The target is a NIPSNAP family protein from the Rhizobium/Agrobacterium group, possibly a single domain of it. The binding site combines a helical surface with neighbouring strands and loops, and the binder is a 122-residue nanobody.

Target sequence: MITCYLKYTIDPHKLAEFEDYARLWIPIVNRMGGTHHGYFLPSEGANNIALALFSFPSLAAYEDYRARMAVDPECIAAYELDKCNRSIISFERSFMRPMFG

Starting nanobody: QVQLQESGGGLVQAGGSLRLSCAASGNISDADRMGWYRQAPGKEREFVAGINWKGETAYADSVKGRFTISRDNAKNTVYLQMNSLKPEDTAVYYCAVFFIGFGGSLSYYDYWGQGTQVTVSS

Predicted starting complex, target first:
């Protein structure tokens, strides 16, 4: 099992737009063979950093997910929403070995 | 660096067909998505069709069953076959390719062509 860690640098004036974008991805990841662990939004501290964590059984399962999302209608709509809103300035993506207990 | 050049646009009667081509100057075989978008005057750009590196495809509902996207990696070219054209298909059609970067700090890269005009007369 591997966990994808995403750190987003977002426009702090567009948090609502980022939340709308983020909400779309939780069910998408879950229906495409992953487990979404949620989004973690600004609260106290930096006002422009958000995190997301989701897991797949393997890197091969993640690569299959990546191919499927490229042509999935909900994913395409989500990309177009973010491009129009421009809520995400940049992101970092890393794959980690999870330890839940 | 990738440069994209669309061709095959023009004027056609309703019910007719056109085939758009998008020639790339760089290798696009590893693109996560290659696609066609269109923009009519005064409207927002909209997705038309896309194809991933496995050859799987997606279409906007408005073109499903009438348009077919394909690619030829040997020719470094993406195609859009447009059949049963309607006046509402009139737009500038753009080819785009998308690469998802590695390392986390980079967003995806996208490259766009300059567009080709498609005009469907009633």
């Amino acid at each position: 099992m591997i966990t994808c860690y995403l750190k987003y640098t977002i426009d702090p004036h567009k948090l609502a737009e980022f939340e709308d974008y983020a909400r779309l991805w939780i069910p998408i990841v879950n229906r495409m063979g992953g487990t979404h662990h949620g989004y973690f939004l600004p609260s106290e501290g930096a006002n422009n950093i958000a995190l997301a964590l989701f897991s797949f059984p393997s890197l091969a399962a993640y690569e299959d997910y990546r191919a499927r999302m490229a042509v999935d209608p909900e994913c395409i709509a989500a990309y177009e929403l973010d491009k129009c809103n421009r809520s995400i300035i940049s992101f970092e993506r890393s794959f980690m070995r999870p330890m839940f207990g | 660096q990738v440069q994209l050049q669309e061709s095959g646009g023009g004027l056609v009667q309703a019910g007719g067909s056109l085939r758009l081509s998008c020639a790339a100057s760089g290798n696009i075989s590893d693109a996560d998505r290659m696609g066609w978008y269109r923009q009519a005057p005064g409207k927002e750009r909209e997705f038309v069709a896309g194809i991933n590196w496995k050859g799987e495809t997606a279409y906007a509902d408005s073109v499903k069953g009438r348009f077919t996207i394909s690619r030829d990696n040997a020719k470094n070219t993406v195609y859009l076959q447009m059949n049963s054209l309607k006046p509402e298909d009139t737009a500038v059609y753009y080819c785009a390719v998308f690469f998802i970067g590695f390392g986390g700090s980079l967003s995806y890269y996208d490259y766009w062509g300059q567009g080709t005009q498609v005009t469907v007369s009633s």

All structures and binding effects here are computed; none has been measured. Residues are numbered sequentially along each chain, without an antibody numbering scheme.

At the start, the nanobody's D32, K54 and D110 form salt bridges with target R66, D64 and K83. CDR2 lies against target A67 and V71, while CDR3 reaches target Y79, F91 and R93. Each variant is compared with the parent sequence, the best design so far.

What does G104->F/Y108->V do in CDR3?

Result: Predicted binding is about the same, so the parent sequence stays. Position 104 has no steady contact as either glycine or phenylalanine. Y108 rests against target Y79 and K83, whereas valine only grazes target F91. Why that loss costs so little is unclear.

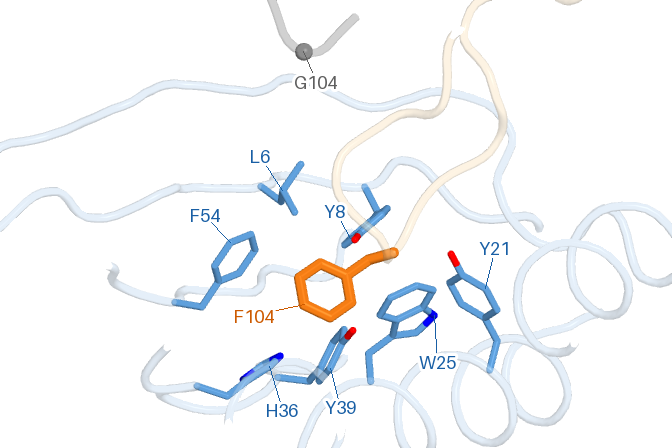
G104->F near target Y8, Y21 and W25, with the old binder laid onto the new pose; old side chains are gray, new ones orange and target residues blue. Each close-up shows one of several predicted models, with close polar atoms joined by dashes; the description keeps to bonds found in a majority of the models.

How does R33->L/G104->R, in CDR1 and CDR3, fare?

Result: The variant is predicted to bind more weakly and is dropped. R33 had leaned on target A70, while G104 had no steady partner. The variant cannot be placed reliably, so its contacts offer no explanation.

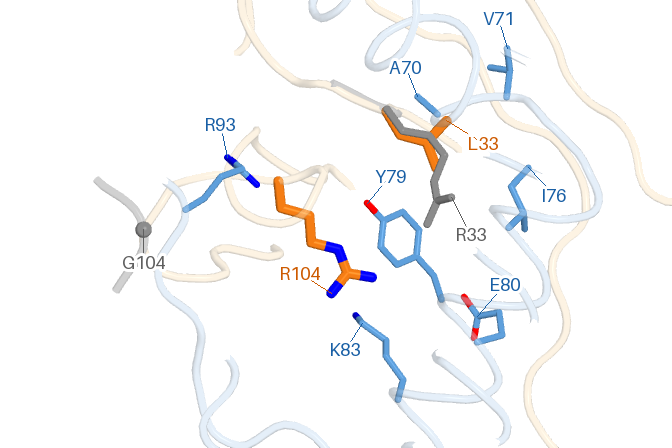
R33->L/G104->R laid onto the earlier pose, with target A70, Y79 and R93.

What happens with K54->R/A58->I in CDR2?

Result: This pair is predicted to bind more tightly and becomes the parent sequence. Arginine keeps lysine's salt bridge to target D64 and its contact with A67, and also lies along D64. Alanine reached only target V71, but isoleucine extends to P73 and I76. Filling this hydrophobic patch plausibly helps, though either replacement could be responsible.

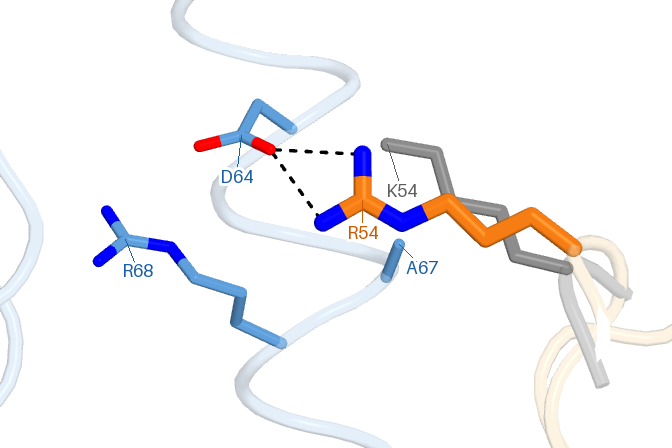
K54->R beside target D64, A67 and R68.

What about I58->L/G104->Y?

Result: Predicted binding hardly moves, and neither replacement is kept. Leucine holds target V71 and P73 but misses I76. Tyrosine meets target F91, where glycine had brushed W25 and M69. The nanobody also loses Y37's hydrogen bond to target E80 and L106's contact with target Y8, so gains and losses may cancel.

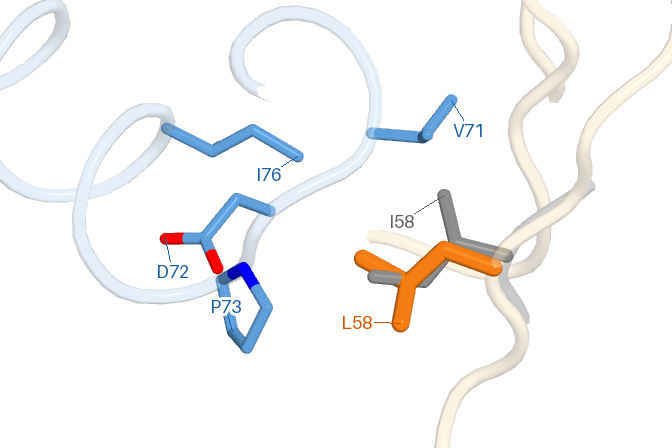
I58->L with target V71, P73 and I76.

Where does R33->L/R54->K lead?

Result: The model expects it to bind more weakly, so both arginines stay. Leucine still touches target A70 but cannot donate R33's hydrogen bond to that backbone. Lysine preserves the bridge to target D64 with less packing. CDR3 contacts also slip, and framework R45 approaches the like-charged target K83. The missing hydrogen bond is one plausible cost among several.

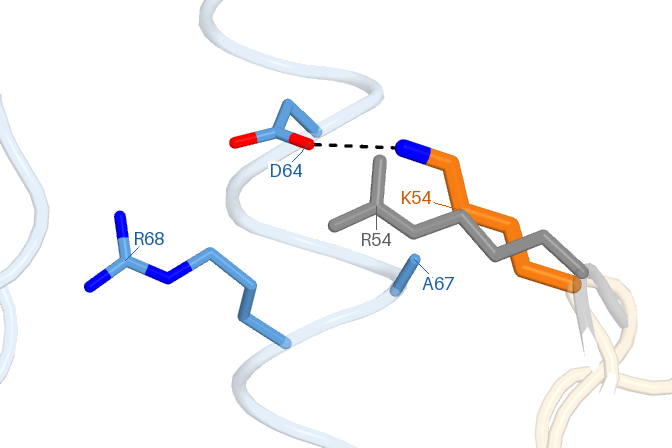
R54->K beside target D64 and A67.

What follows from D32->V/R54->T?

Result: It is predicted to bind more weakly and is set aside. The salt bridges from D32 to target R66 and from R54 to target D64 both vanish, and the short, neutral replacements make only glancing contact. New packing by the nanobody's W53 and I58 apparently cannot make up for the lost charge pairs.

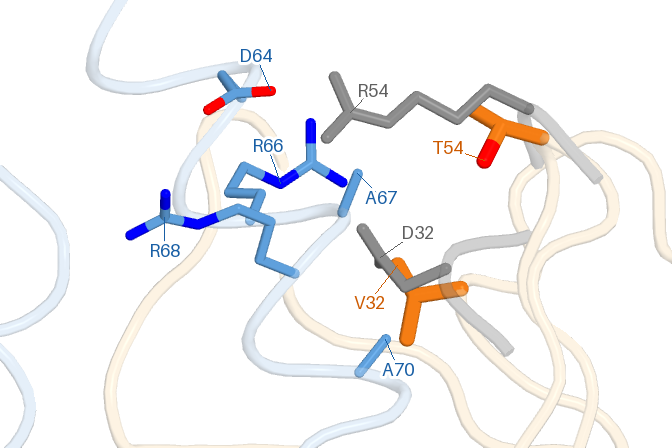
D32->V/R54->T with target D64, R66 and A67.

How does CDR1 take D32->F/R33->Q?

Result: The variant is predicted to bind far more weakly and is discarded. No trustworthy pose emerges. Phenylalanine cannot reproduce D32's salt bridge to target R66, and glutamine is shorter than the arginine that bonded to target A70's backbone, so the loop may lose its anchoring.

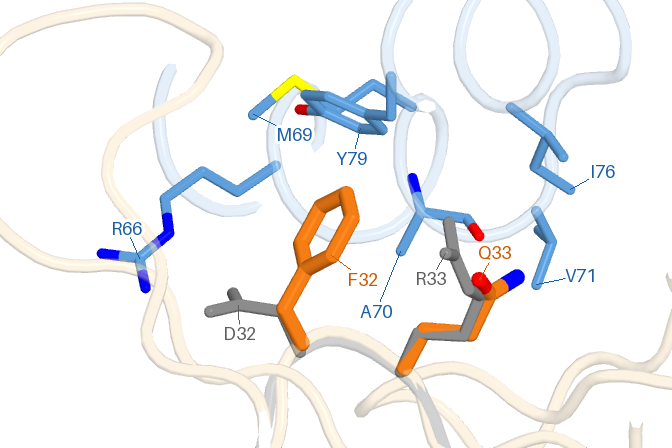
D32->F/R33->Q laid onto the earlier pose, near target R66 and A70.

What is the effect of I58->E/F102->W?

Result: Predictions have it binding much more weakly, so the parent sequence stands. Its placement is uncertain. Glutamate would bring a charge to the hydrophobic target patch of V71, P73 and I76. Tryptophan enlarges a CDR3 residue that only skimmed target L6, Y62, F91 and R93. Either could be at fault.

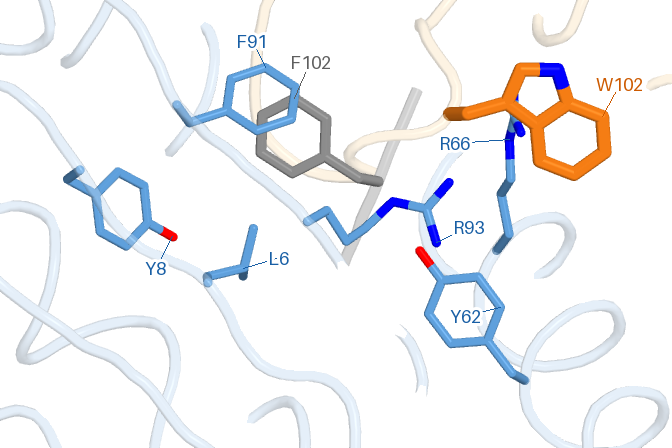
F102->W among target L6, Y62, F91 and R93.

What does CDR3 make of F102->G/L106->G?

Result: The variant is predicted to bind more tightly, and both glycines carry forward. F102's light contacts go, as does L106's packing against target Y8, Y21 and I88. Instead, the backbones of G102 and G106 hydrogen-bond to target Y79 and Y21, respectively, and I100's backbone bonds to target R66. A slimmer, more flexible loop probably brings its main chain closer to these polar groups.

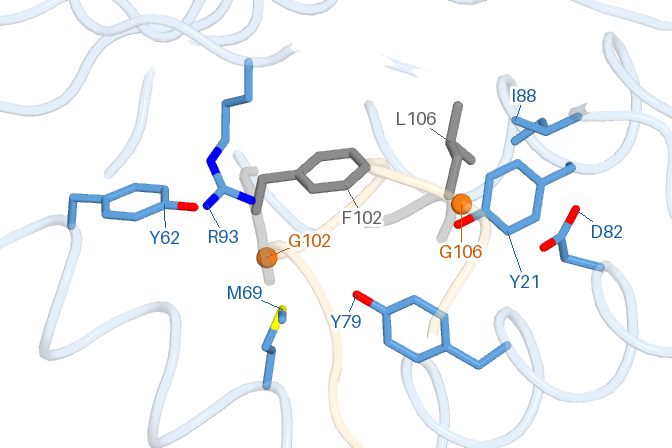
F102->G/L106->G with target Y21, Y79 and I88.

And N52->E/I58->N in CDR2?

Result: Expected to bind far more weakly, this variant goes no further. N52 had hydrogen-bonded to target A67's backbone and touched V71, while I58 covered target V71, D72, P73 and I76. The new pose is unreliable, but a charge at 52 and a polar amide at 58 seem poorly matched to this largely nonpolar surface.

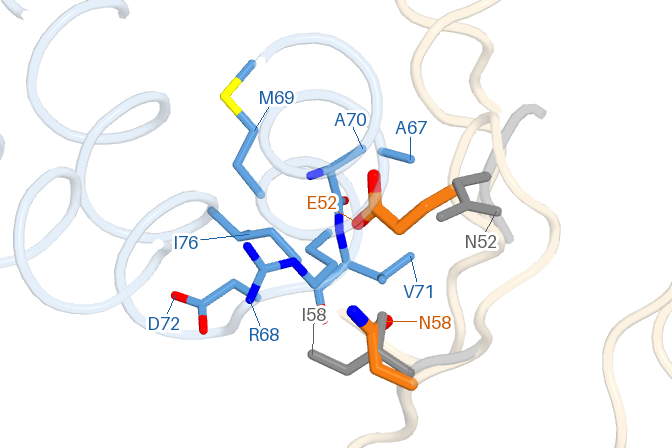
N52->E/I58->N laid onto the earlier pose, with target A67, V71 and I76.

What comes of F98->L/F99->N, at the beginning of CDR3?

Result: The pair is predicted to bind more tightly and joins the parent sequence. Neither phenylalanine had a steady contact, whereas leucine settles against target Y79 and asparagine hydrogen-bonds to target R66. The loop trades some bonds, losing those from I100 to target R66 and G101 to target R93 while G103's backbone gains target Y39. Framework R45 also forms a salt bridge with target E80. The benefit may come from this wider resettling as well as from the new side chains.

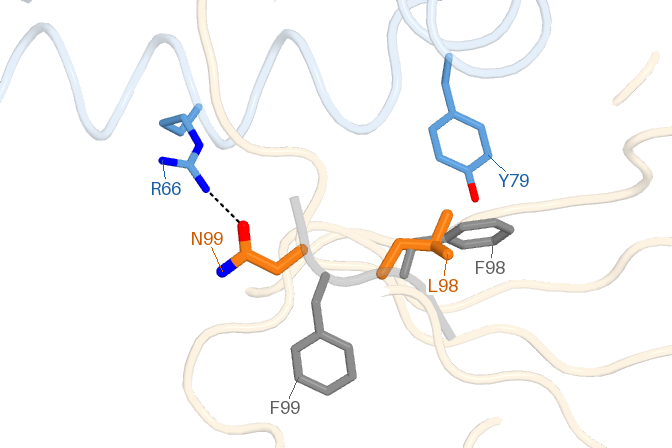
F98->L/F99->N beside target R66 and Y79.

How does S105->R/S107->R play out in the same loop?

Result: In the model it binds far more weakly, so the serines remain. S105 had nestled against target L6 and F91, and S107 had grazed target Y79 and F91. Neither arginine finds a steady partner, and hydrogen bonds from the nanobody's G103, G104 and Y108 disappear. Long, positive side chains near target R93 probably unseat the loop.

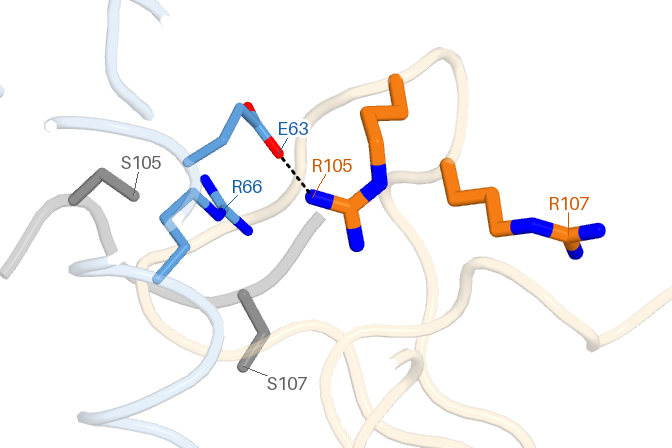
S105->R/S107->R with target E63 and R66, the old binder laid onto the new pose.

What does N52->M/G104->T bring?

Result: The variant is predicted to bind much more weakly and is not retained. It has no dependable pose. Methionine cannot make N52's hydrogen bond to target A67. G104's backbone now bonds to target Y8 and Y21, an arrangement that branched threonine may obstruct. Large residues were tolerated at 104 earlier, but in a loop with a different sequence.

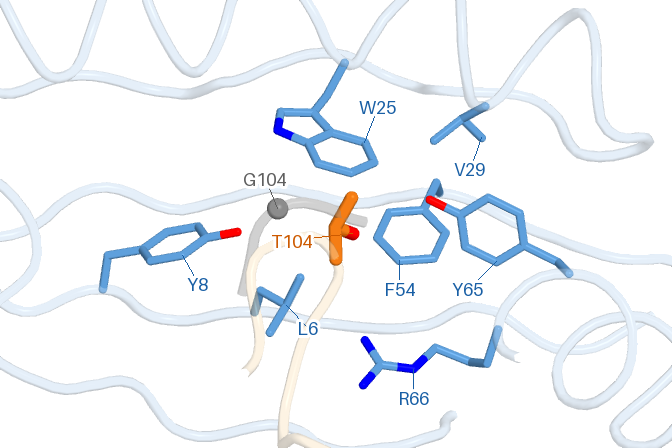
G104->T near target L6, Y8 and W25.

What about N99->Y/G101->E?

Result: It is predicted to bind more weakly, leaving the parent sequence unchanged. Both N99's side chain and G101's backbone had hydrogen-bonded to target R66. Tyrosine finds no steady contact, and glutamate lies against target F91 without forming a salt bridge. I100's backbone picks up target R66, but G103 loses its bonds to target Y39 and Y65, suggesting a poorer loop fit.

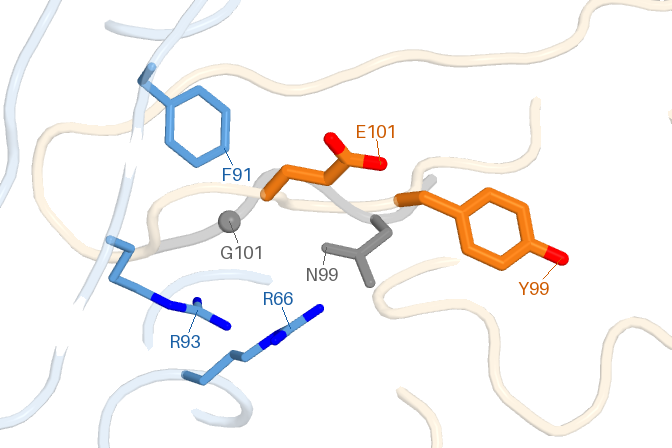
N99->Y/G101->E with target R66, F91 and R93.

How does the loop respond to G101->W/G102->Y?

Result: The aromatic pair is computed to bind more weakly, and the glycines stay. Tryptophan lies against target R66 in place of glycine's backbone bond. Tyrosine only skims target L6 and R93, where G102 had brushed a broader surface. Backbone bonds form elsewhere, but N99 loses target R66 and R45 loses target E80. The rings seem to rearrange the interface at a net cost.

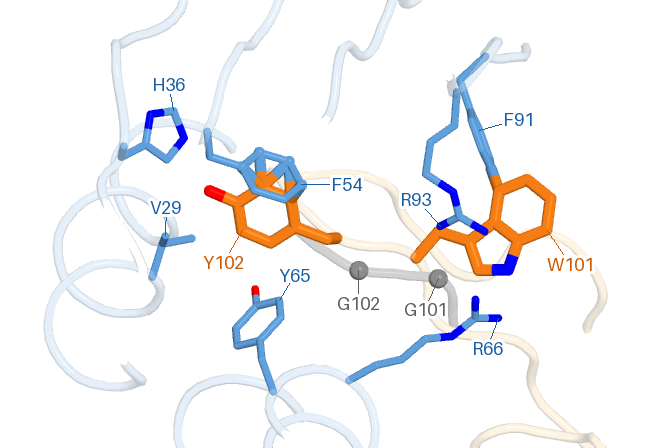
G101->W/G102->Y near target Y65, R66 and R93.

What happens with G103->Q/Y108->D?

Result: This variant is expected to bind more weakly and is passed over. Glutamine swaps G103's backbone bonds to target Y39 and Y65 for one to Y8, and touches target L6 and F54. Y108 now sits against target F91 and R93 and hydrogen-bonds to the latter, whereas aspartate hardly reaches either. An opposite charge that falls short may be a poor substitute for a well-seated ring.

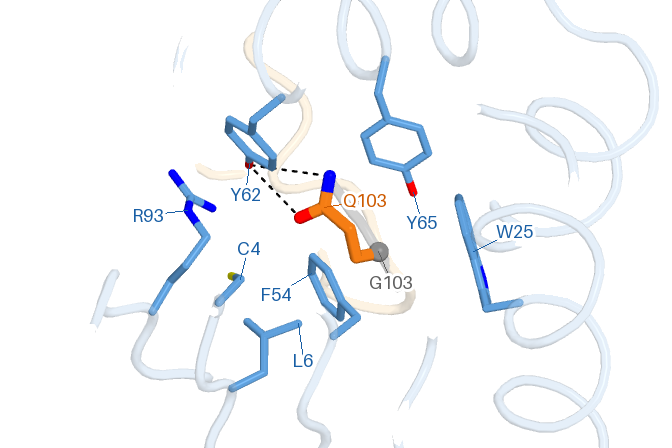
G103->Q among target L6, F54 and Y65.

What does I51->F/L98->V, in CDR2 and CDR3, do?

Result: It is predicted to bind far more weakly and is left behind. I51 only grazed target V71, and phenylalanine has no steady contact, while valine still meets target Y79. Yet the pose shifts: framework Y37 and R45 lose target E80, F47 loses target I76, and R45 nears the positive target K83. The replaced residues' own contacts do not explain this, so the effect may be indirect.

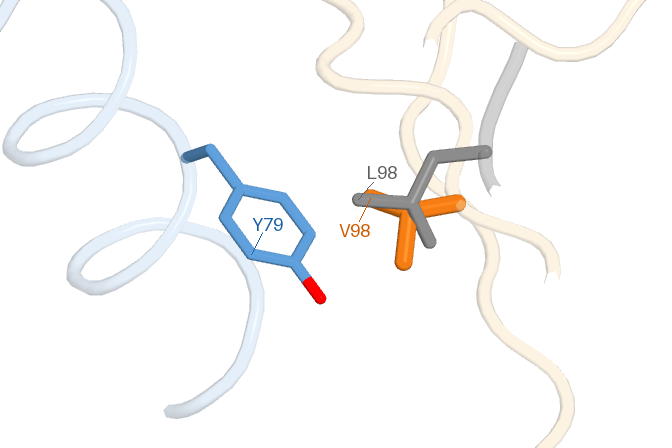
L98->V beside target Y79.

The best design overall carries K54->R/A58->I/F98->L/F99->N/F102->G/L106->G. It is predicted to bind far more tightly than the starting nanobody, and its interface is modelled with confidence.

Final nanobody: QVQLQESGGGLVQAGGSLRLSCAASGNISDADRMGWYRQAPGKEREFVAGINWRGETIYADSVKGRFTISRDNAKNTVYLQMNSLKPEDTAVYYCAVLNIGGGGSGSYYDYWGQGTQVTVSS

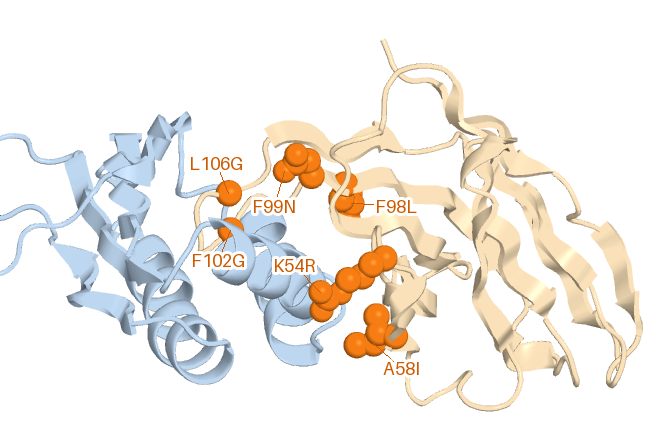
The final complex, with the target pale blue, the binder pale orange and side chains that differ from the start as orange spheres.

Because replacements came in pairs, single-position lessons remain inferences. Along the target's helical surface, the predictions favor complementary charges: nanobody D32 for target R66, R54 for D64, R45 for E80 and D110 for K83. They favor hydrogen-bond donors, R33 and N52, facing the backbones of target A70 and A67, with N99 bonding to target R66 and Y37 to target E80. Hydrophobic side chains suit the rest: isoleucine or perhaps leucine at 58 over target V71 and P73, F47 against target I76, and L98 and I100 against target Y79.

In CDR3, the predictions favor glycines at 101 to 104 and 106, leaving the backbone free to bond with target R66, Y8, Y21, Y39 and Y65. A small S105 fits beside target L6 and F91, and Y108 covers target F91 and R93. They disfavor adding bulk or charge to this glycine-rich stretch, putting polar residues at 58, removing the salt bridges of D32 and R54, and shifting the framework away from target E80 and I76.